A minibinder against an actinomycete CBS domain-containing protein

The surface covered by the binder lay on a CBS domain-containing protein from Actinomycetes. It consisted of a histidine-bearing loop and neighbouring helices, where threonine and glutamine side chains sat among leucines and a phenylalanine. The binder, a miniprotein of 94 residues, faced this surface with its first and fourth helices.

Target sequence: MPLELHDDTATLVGVVTVDEVEQLVGWLRAARKPKVSLRRCNHLHTGALQALLLFKPKISAAPNNAFLAAQVLPLLDSSQRNRR

Starting binder sequence: SNKEKGRAAPKDIKEMLNIQDELQEKASKAKSAKEFQKAKKEKLKEIERVINKIGKENPKAGKIAKKYLKEMKKAKTKVEVLKAHLQMNVKLAA

Co-folded model of the target and the binder:
């Protein structure tokens, strides 16, 4: 299950493809204080990345995946800091 | 009815995001600047075809997208390409 969604918390797991983007966006719209864990995420489709940049949820756990930690997380952290 | 805001259809935005995902994957495996530029050239050509389709349906959206395509073509790193693409989509989807 690439998306484990709860009221205000989401865990992205394994390979998040374009097929998950609509569900992720819908959840991001509904959550009051969304928090997203990337800990177990190995691939994040650019559409899912676009959604995270647009909605700017808190990233509650950094990815264990080295590629995502080096290349994706800095984009999300920069967006969070610019929002402040 | 008029297309006052230069919006792109969601299906076209999704198609371009799929192509960018492929570019990011190829760029992550590139072992040289030459390999990166080859992957970038190939995938930006595919994105340009979608941008041309967008422009036929909505000339204002096409003009916006072409501005960001130019920025993507100038980019020296995959992160710069990605940032320009994501900024484009903010304009086309908002």

All structures and binding effects described here were predicted by computation, and none was measured. Each design in this ranked series added one mutation to the reference, meaning the best design up to that point, beginning with the starting binder. A mutation was carried forward only if it improved predicted binding.

1. D21Y replaced the binder's Asp21, in helix 1, which hydrogen-bonded to target His43 and lay against His45 and Thr46. With this mutation, the modelled complex seemed more loosely bound. The design could not be placed reliably on the target, so the tyrosine's contacts were unknown. A bulky ring was probably a poor substitute for a small carboxylate beside this polar loop.

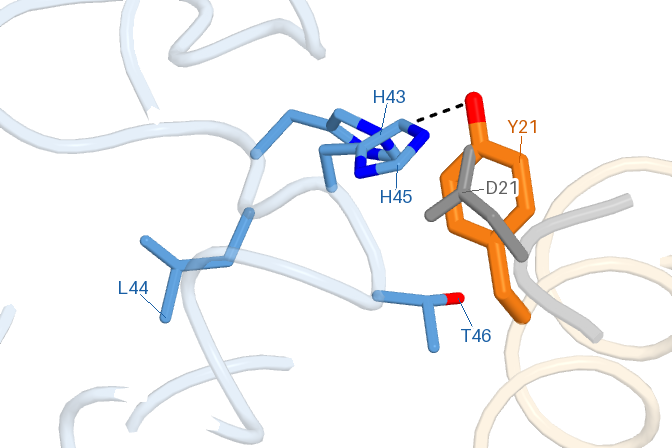
D21Y beside target His43, Leu44, His45 and Thr46, with the old side chain in gray, the new one in orange and target residues in blue. Here and below, any dashes link polar atoms that lie close in one sampled model; the discussion ignores those that don't recur across predictions.

2. Q20M exchanged the binder's Gln20, which rested on target Thr46 from helix 1, for a nonpolar residue of similar length. The computed verdict was essentially unchanged binding, and glutamine stayed. The binding geometry was uncertain, although the tie suggested that the amide contributed little.

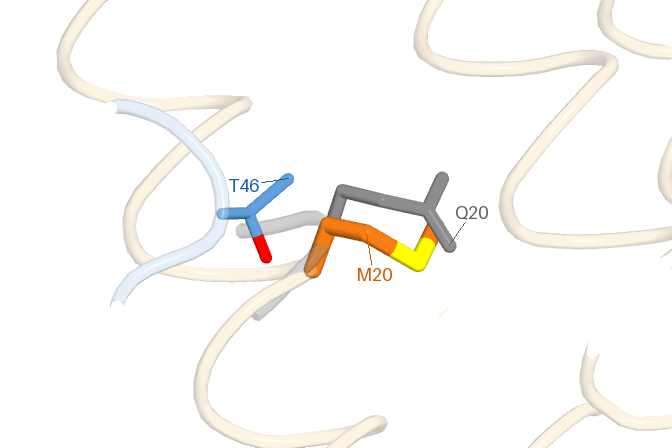
Q20M shown with target Thr46.

3. K83Y put an aromatic ring in binder helix 4, where Lys83 had leaned on target Leu75. With it in place, the binder was predicted to underperform the reference. No dependable arrangement of the complex emerged. The rigid ring may have been harder to accommodate than a flexible chain.

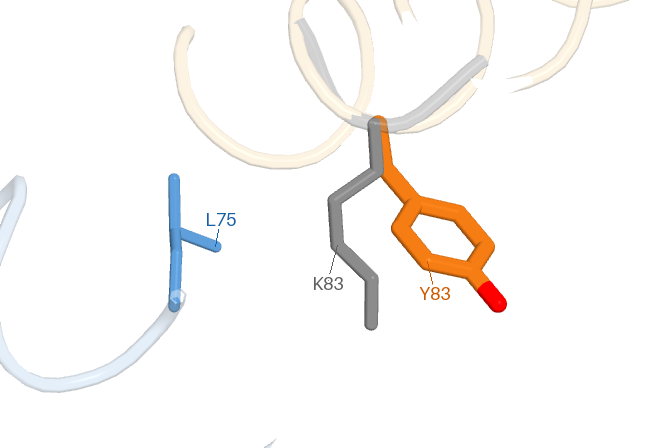
K83Y, laid onto the earlier design's pose, near target Leu75.

4. D21Q substituted a longer, neutral side chain for binder Asp21, the partner of target His43, His45 and Thr46. With glutamine there, the complex was predicted to be more loosely bound, and its geometry was doubtful. Since glutamine can also form hydrogen bonds, this result and that of D21Y suggested a need for aspartate's short reach, its charge, or both.

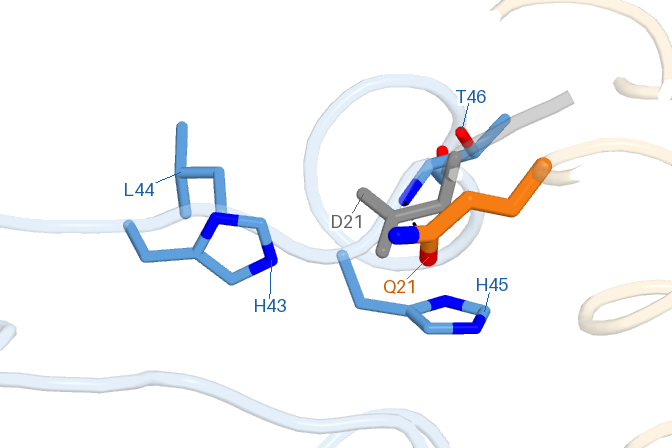
D21Q beside target His43, Leu44, His45 and Thr46.

5. A93M lengthened Ala93, a loop residue near the binder's C-terminus that had no persistent contact with the target. The verdict was improved predicted binding, and this design became the reference. Methionine reached target Leu54, probably covering a hydrophobic spot that alanine was too short to touch.

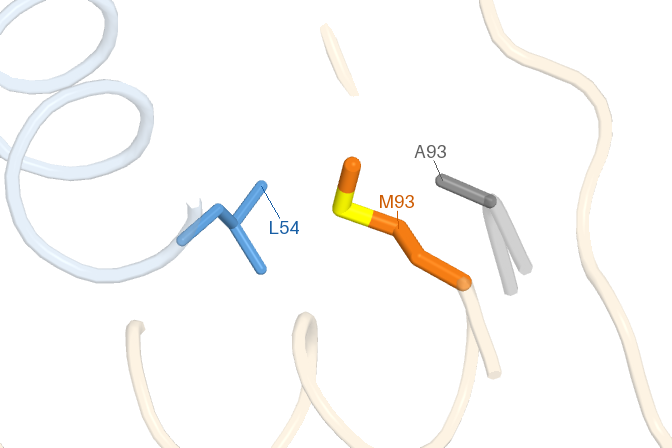
A93M shown with target Leu54.

6. L86F altered the binder's Leu86, in helix 4, which nestled among target Leu49, Gln50 and Leu53. With phenylalanine in place, the binder was predicted to fall far short of the reference. No trustworthy structure showed why. In this background, a flat ring perhaps fitted the site less well than a branched aliphatic chain.

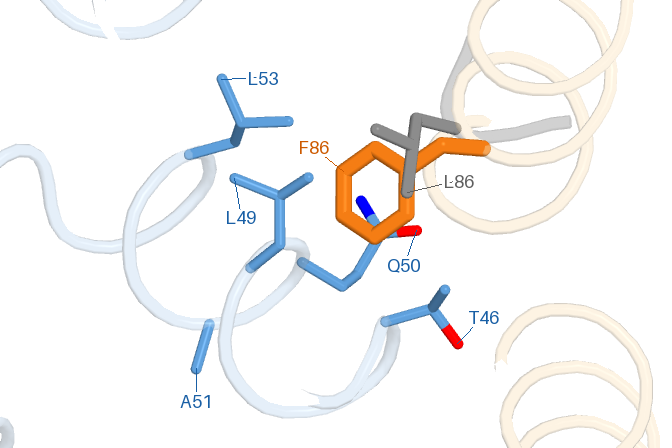
L86F, laid onto the earlier design's pose, among target Thr46, Leu49, Gln50, Ala51 and Leu53.

7. E25K reversed the charge of binder Glu25, a helix 1 residue without a regular partner on the target. With this mutation, the modelled complex seemed more tightly bound, and E25K joined A93M in the reference. The lysine lay against target His43, while binder Leu86 gained a backbone hydrogen bond to target Gln50. The new contacts may have helped, as may the removal of a negative charge near a target with many acidic residues.

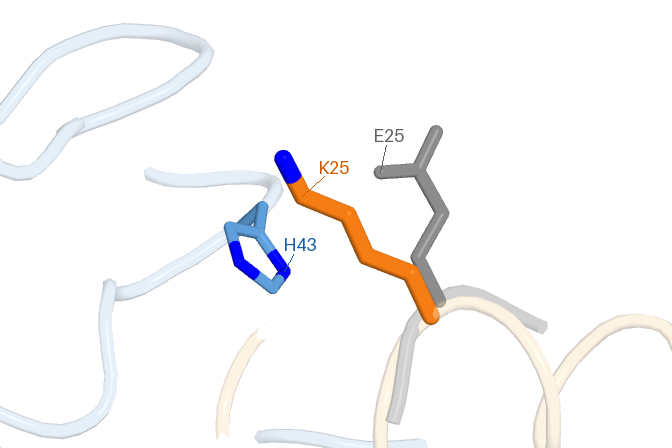
E25K shown with target His43.

8. N89L replaced the binder's Asn89, in helix 4, which both touched and hydrogen-bonded to target Gln50. The computed verdict was greatly reduced binding. The binder's placement was uncertain, but leucine is close to asparagine in size and has no polar group, so loss of the hydrogen bond was a plausible cause.

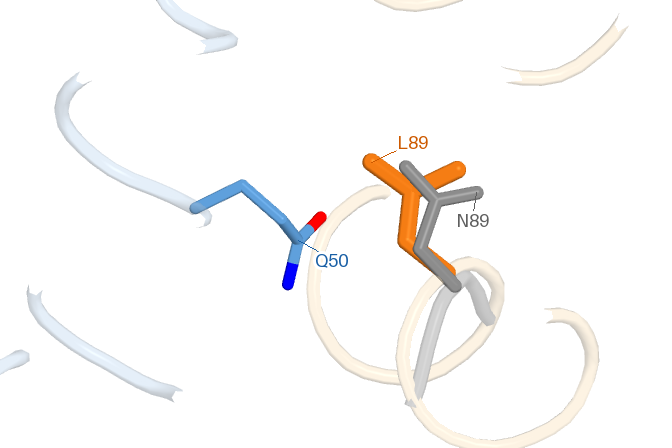
N89L, laid onto the earlier design's pose, near target Gln50.

9. L86Y introduced tyrosine at binder Leu86, which contacted target Leu49, Gln50 and Leu53 and now also bonded to Gln50 through its backbone. With it in place, the binder was expected to underperform the reference by a wide margin. The complex took no reliable shape. As with phenylalanine, the interface as it then stood seemed to accommodate a ring poorly.

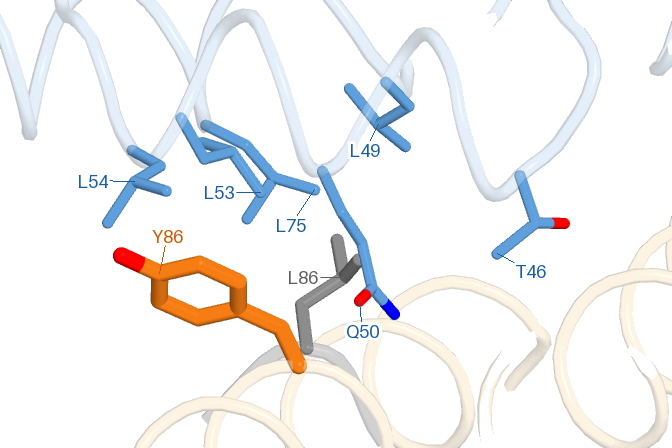
L86Y among target Thr46, Leu49, Gln50, Leu53, Leu54 and Leu75.

10. V79S put a small polar residue in binder helix 4, where Val79 had touched target Phe67 and Gln71. With serine, the modelled complex seemed far more tightly bound, and the mutation was kept. Ser79 sat against target Gln71, hydrogen-bonding to it through its own backbone and also bonding to that residue's backbone. In helix 1, binder Gln24 gained contact with target His43 and hydrogen bonds to Thr46 and the Leu44 backbone, while binder Leu17 left target Gln50. Removing the β-branched valine may have let both helices settle more favorably.

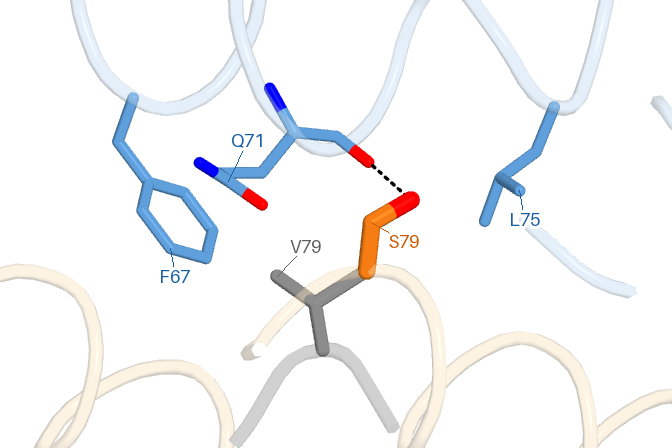
V79S beside target Phe67, Gln71 and Leu75.

11. A27F enlarged the binder's Ala27, in helix 1, which met target Phe67. The verdict was sharply reduced predicted binding. The new ring still touched Phe67, but binder Gln24 no longer did. Binder Leu17 also lost target Gly47, and binder Asp21 lost a hydrogen bond to the backbone of target Thr46. The ring probably crowded a space suited to a methyl group and shifted the helix.

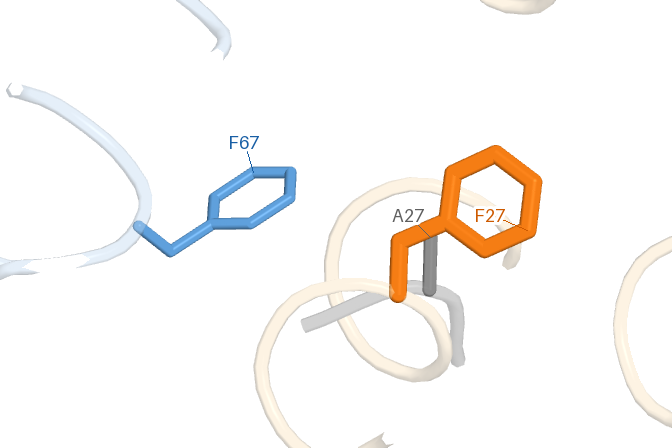
A27F shown with target Phe67.

12. K78F replaced binder Lys78, which lay along target Phe67 and Gln71 from helix 4. With it in place, the binder was predicted to outbind the reference, and the mutation was carried forward. Phe78 touched only Phe67, and pairing the aromatic rings was the likely benefit. Contacts around target Thr46 also shifted: binder Leu17 gained a backbone hydrogen bond to it while leaving target Gly47, and binder Asp21 and Gln24 each lost a hydrogen bond to it.

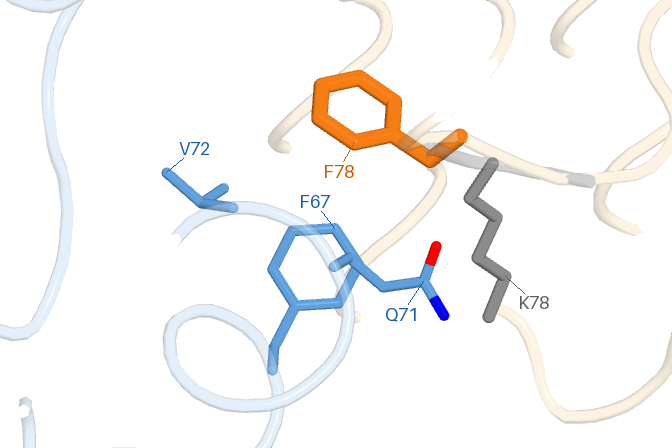
K78F beside target Phe67, Gln71 and Val72.

13. L86P placed proline at binder Leu86, the helix 4 residue seated on target Leu49, Gln50 and Leu53. With this mutation, the computed complex seemed far more loosely bound. Proline retained only Leu53, binder Met93 lost target Leu54, and the hydrogen bonds around target Thr46 rearranged. Proline offers less surface and lacks a backbone NH, so it probably both reduced packing and distorted the helix.

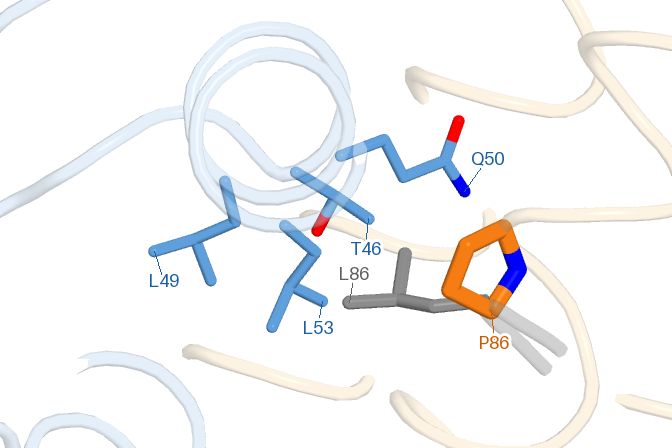
L86P among target Thr46, Leu49, Gln50 and Leu53.

14. K25Y exchanged binder Lys25, which rested on target His43, for tyrosine. The computed verdict was reduced binding. Tyrosine still met His43, and helix 1 even gained contacts, but binder Leu86 lost target Leu49 and its backbone bond to target Gln50, while binder Asn89 no longer packed against Gln50. The positive charge may have mattered, or the ring may have tilted the binder at the expense of helix 4.

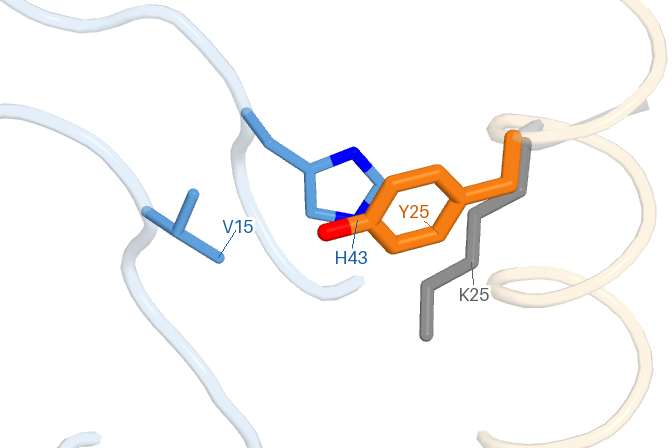
K25Y beside target Val15 and His43.

15. S79G removed the side chain of binder Ser79, which touched and hydrogen-bonded to target Gln71. With glycine in place, the binder was predicted to match the reference, so serine stayed. Glycine kept the backbone hydrogen bond to Gln71, although binder Leu17 lost its own to target Thr46. The serine hydroxyl therefore seemed dispensable, and the earlier gain more likely came from removing valine and allowing the backbone bond.

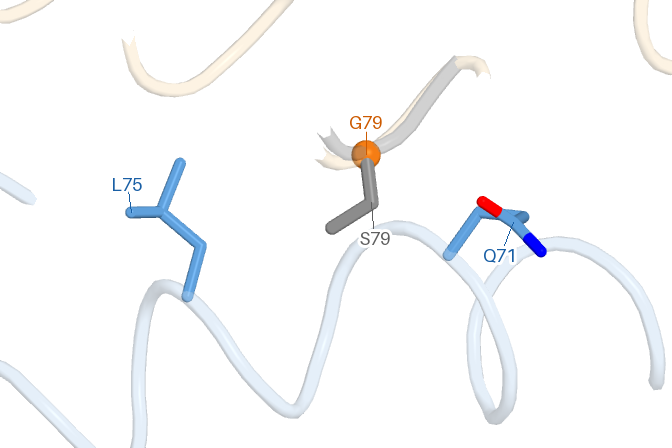
S79G beside target Gln71 and Leu75.

16. L82R brought a charge to binder helix 4, where Leu82 lay against target Leu49 and Leu75. With arginine, the modelled complex seemed much more loosely bound. Arg82 kept both leucine contacts and added hydrogen bonds to target Gln50 and the Thr46 backbone. However, binder Leu86 lost target Leu49, and binder Leu17 and Leu86 lost their backbone bonds to the target. The new bonds probably could not repay this disruption and the cost of burying a charge among leucines.

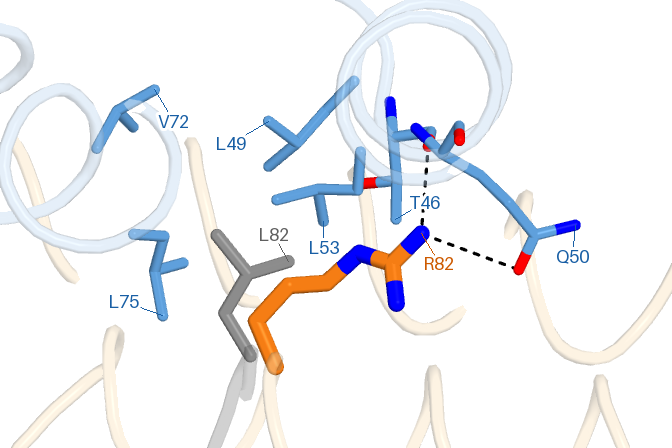
L82R among target Thr46, Leu49, Gln50, Leu53, Val72 and Leu75.

17. S79R put a long, charged side chain in place of binder Ser79, the partner of target Gln71. The verdict was little change in predicted binding, and the reference stood. Arginine preserved the backbone bond to Gln71, lay along target Gln71, Pro74 and Leu75, and bonded to the backbone of target Ala70. The extra contacts brought no evident gain, consistent with the backbone bond shared by serine, glycine and arginine being what counted.

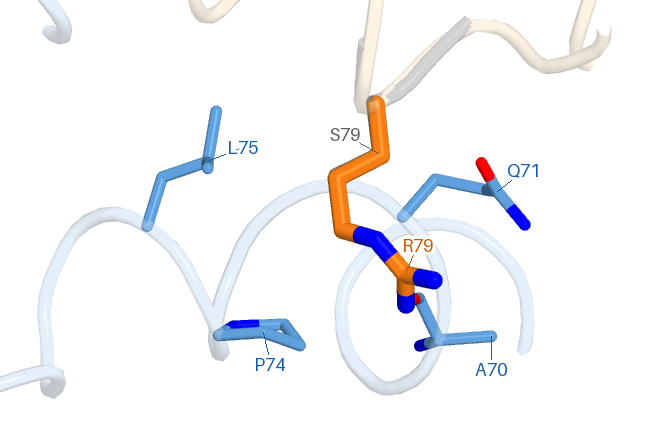
S79R beside target Ala70, Gln71, Pro74 and Leu75.

18. K83S shortened the binder's Lys83, which leaned on target Leu75. With serine in place, the binder was expected to roughly equal the reference, and lysine was retained. Serine still touched Leu75, while binder Leu17 gained target Gly47 and binder Met93 lost target Leu54. Neither length nor charge seemed necessary here, which suggested that tyrosine's difficulty had been its bulk.

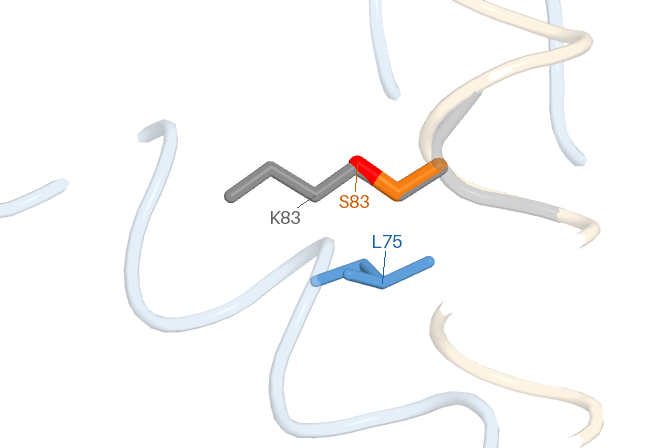
K83S shown with target Leu75.

19. L86Y was made again, on a reference that had since acquired V79S/K78F. Binder Leu86 still contacted target Leu49, Gln50 and Leu53 and bonded to Gln50 through its backbone. With tyrosine, the modelled complex seemed about as tightly bound, and leucine stayed. Tyr86 lay on target Gln50, Leu53 and Leu54, and binder Leu17 and Leu82 gained contacts, but binder Asn89 lost its hold on Gln50 and the backbone bonds from binder positions 17 and 86 disappeared. Firmer anchoring at positions 78 and 79 may have made tolerable a ring that had been very costly in design 9.

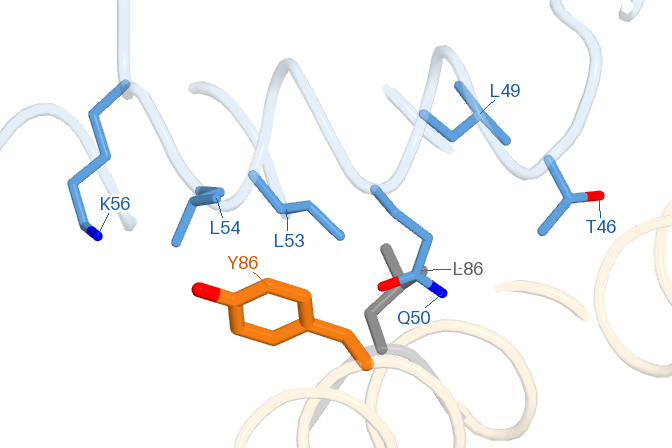
L86Y among target Thr46, Leu49, Gln50, Leu53, Leu54 and Lys56.

The best of the series was design 12, which carried E25K/K78F/V79S/A93M. It ranked far above the starting binder in predicted binding, and its interface was modelled with confidence.

Final binder sequence: SNKEKGRAAPKDIKEMLNIQDELQKKASKAKSAKEFQKAKKEKLKEIERVINKIGKENPKAGKIAKKYLKEMKKAKTFSEVLKAHLQMNVKLMA

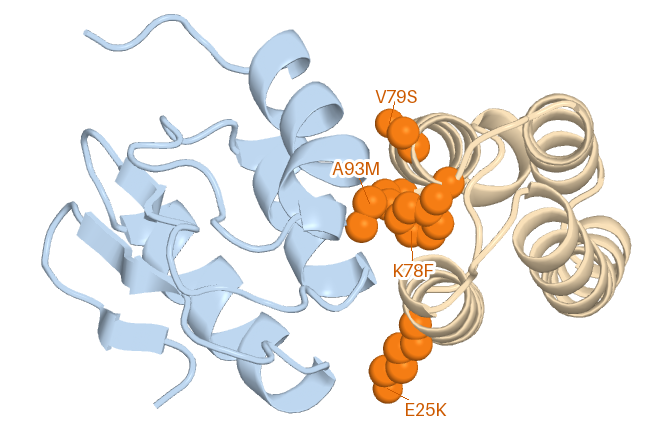
The whole final complex, with the target in pale blue, the binder in pale orange and the side chains that differ from the start as orange spheres.

Along the target stretch from His43 to Thr46, the predictions favored a largely polar face on binder helix 1. Aspartate was preferred to tyrosine or glutamine at position 21, and lysine to glutamate or tyrosine at 25. Binder Leu17, Asn18 and Gln24 also engaged this stretch but were never varied, while position 20 accepted methionine. On helix 4, target Gln50 appeared to want a hydrogen-bonding partner such as binder Asn89.

On the target's nonpolar patches, the predictions favored hydrophobic side chains sized to the space: binder Leu82 and Leu86 against target Leu49, Leu53 and Leu75, and binder Met93 reaching target Leu54. Target Phe67 was best met by an aromatic ring from binder position 78 and a small residue at 27. Position 79 did best with residues whose backbone bonded to target Gln71, whether serine, glycine or arginine, and position 83 accepted lysine or serine.

The predictions disfavored binders with valine at 79, phenylalanine at 27, tyrosine at 83, arginine at 82, proline at 86 or leucine at 89. Aromatic rings at 86 were very costly in the earlier backgrounds, and tyrosine only drew level in the later one, so leucine remained the safer choice there.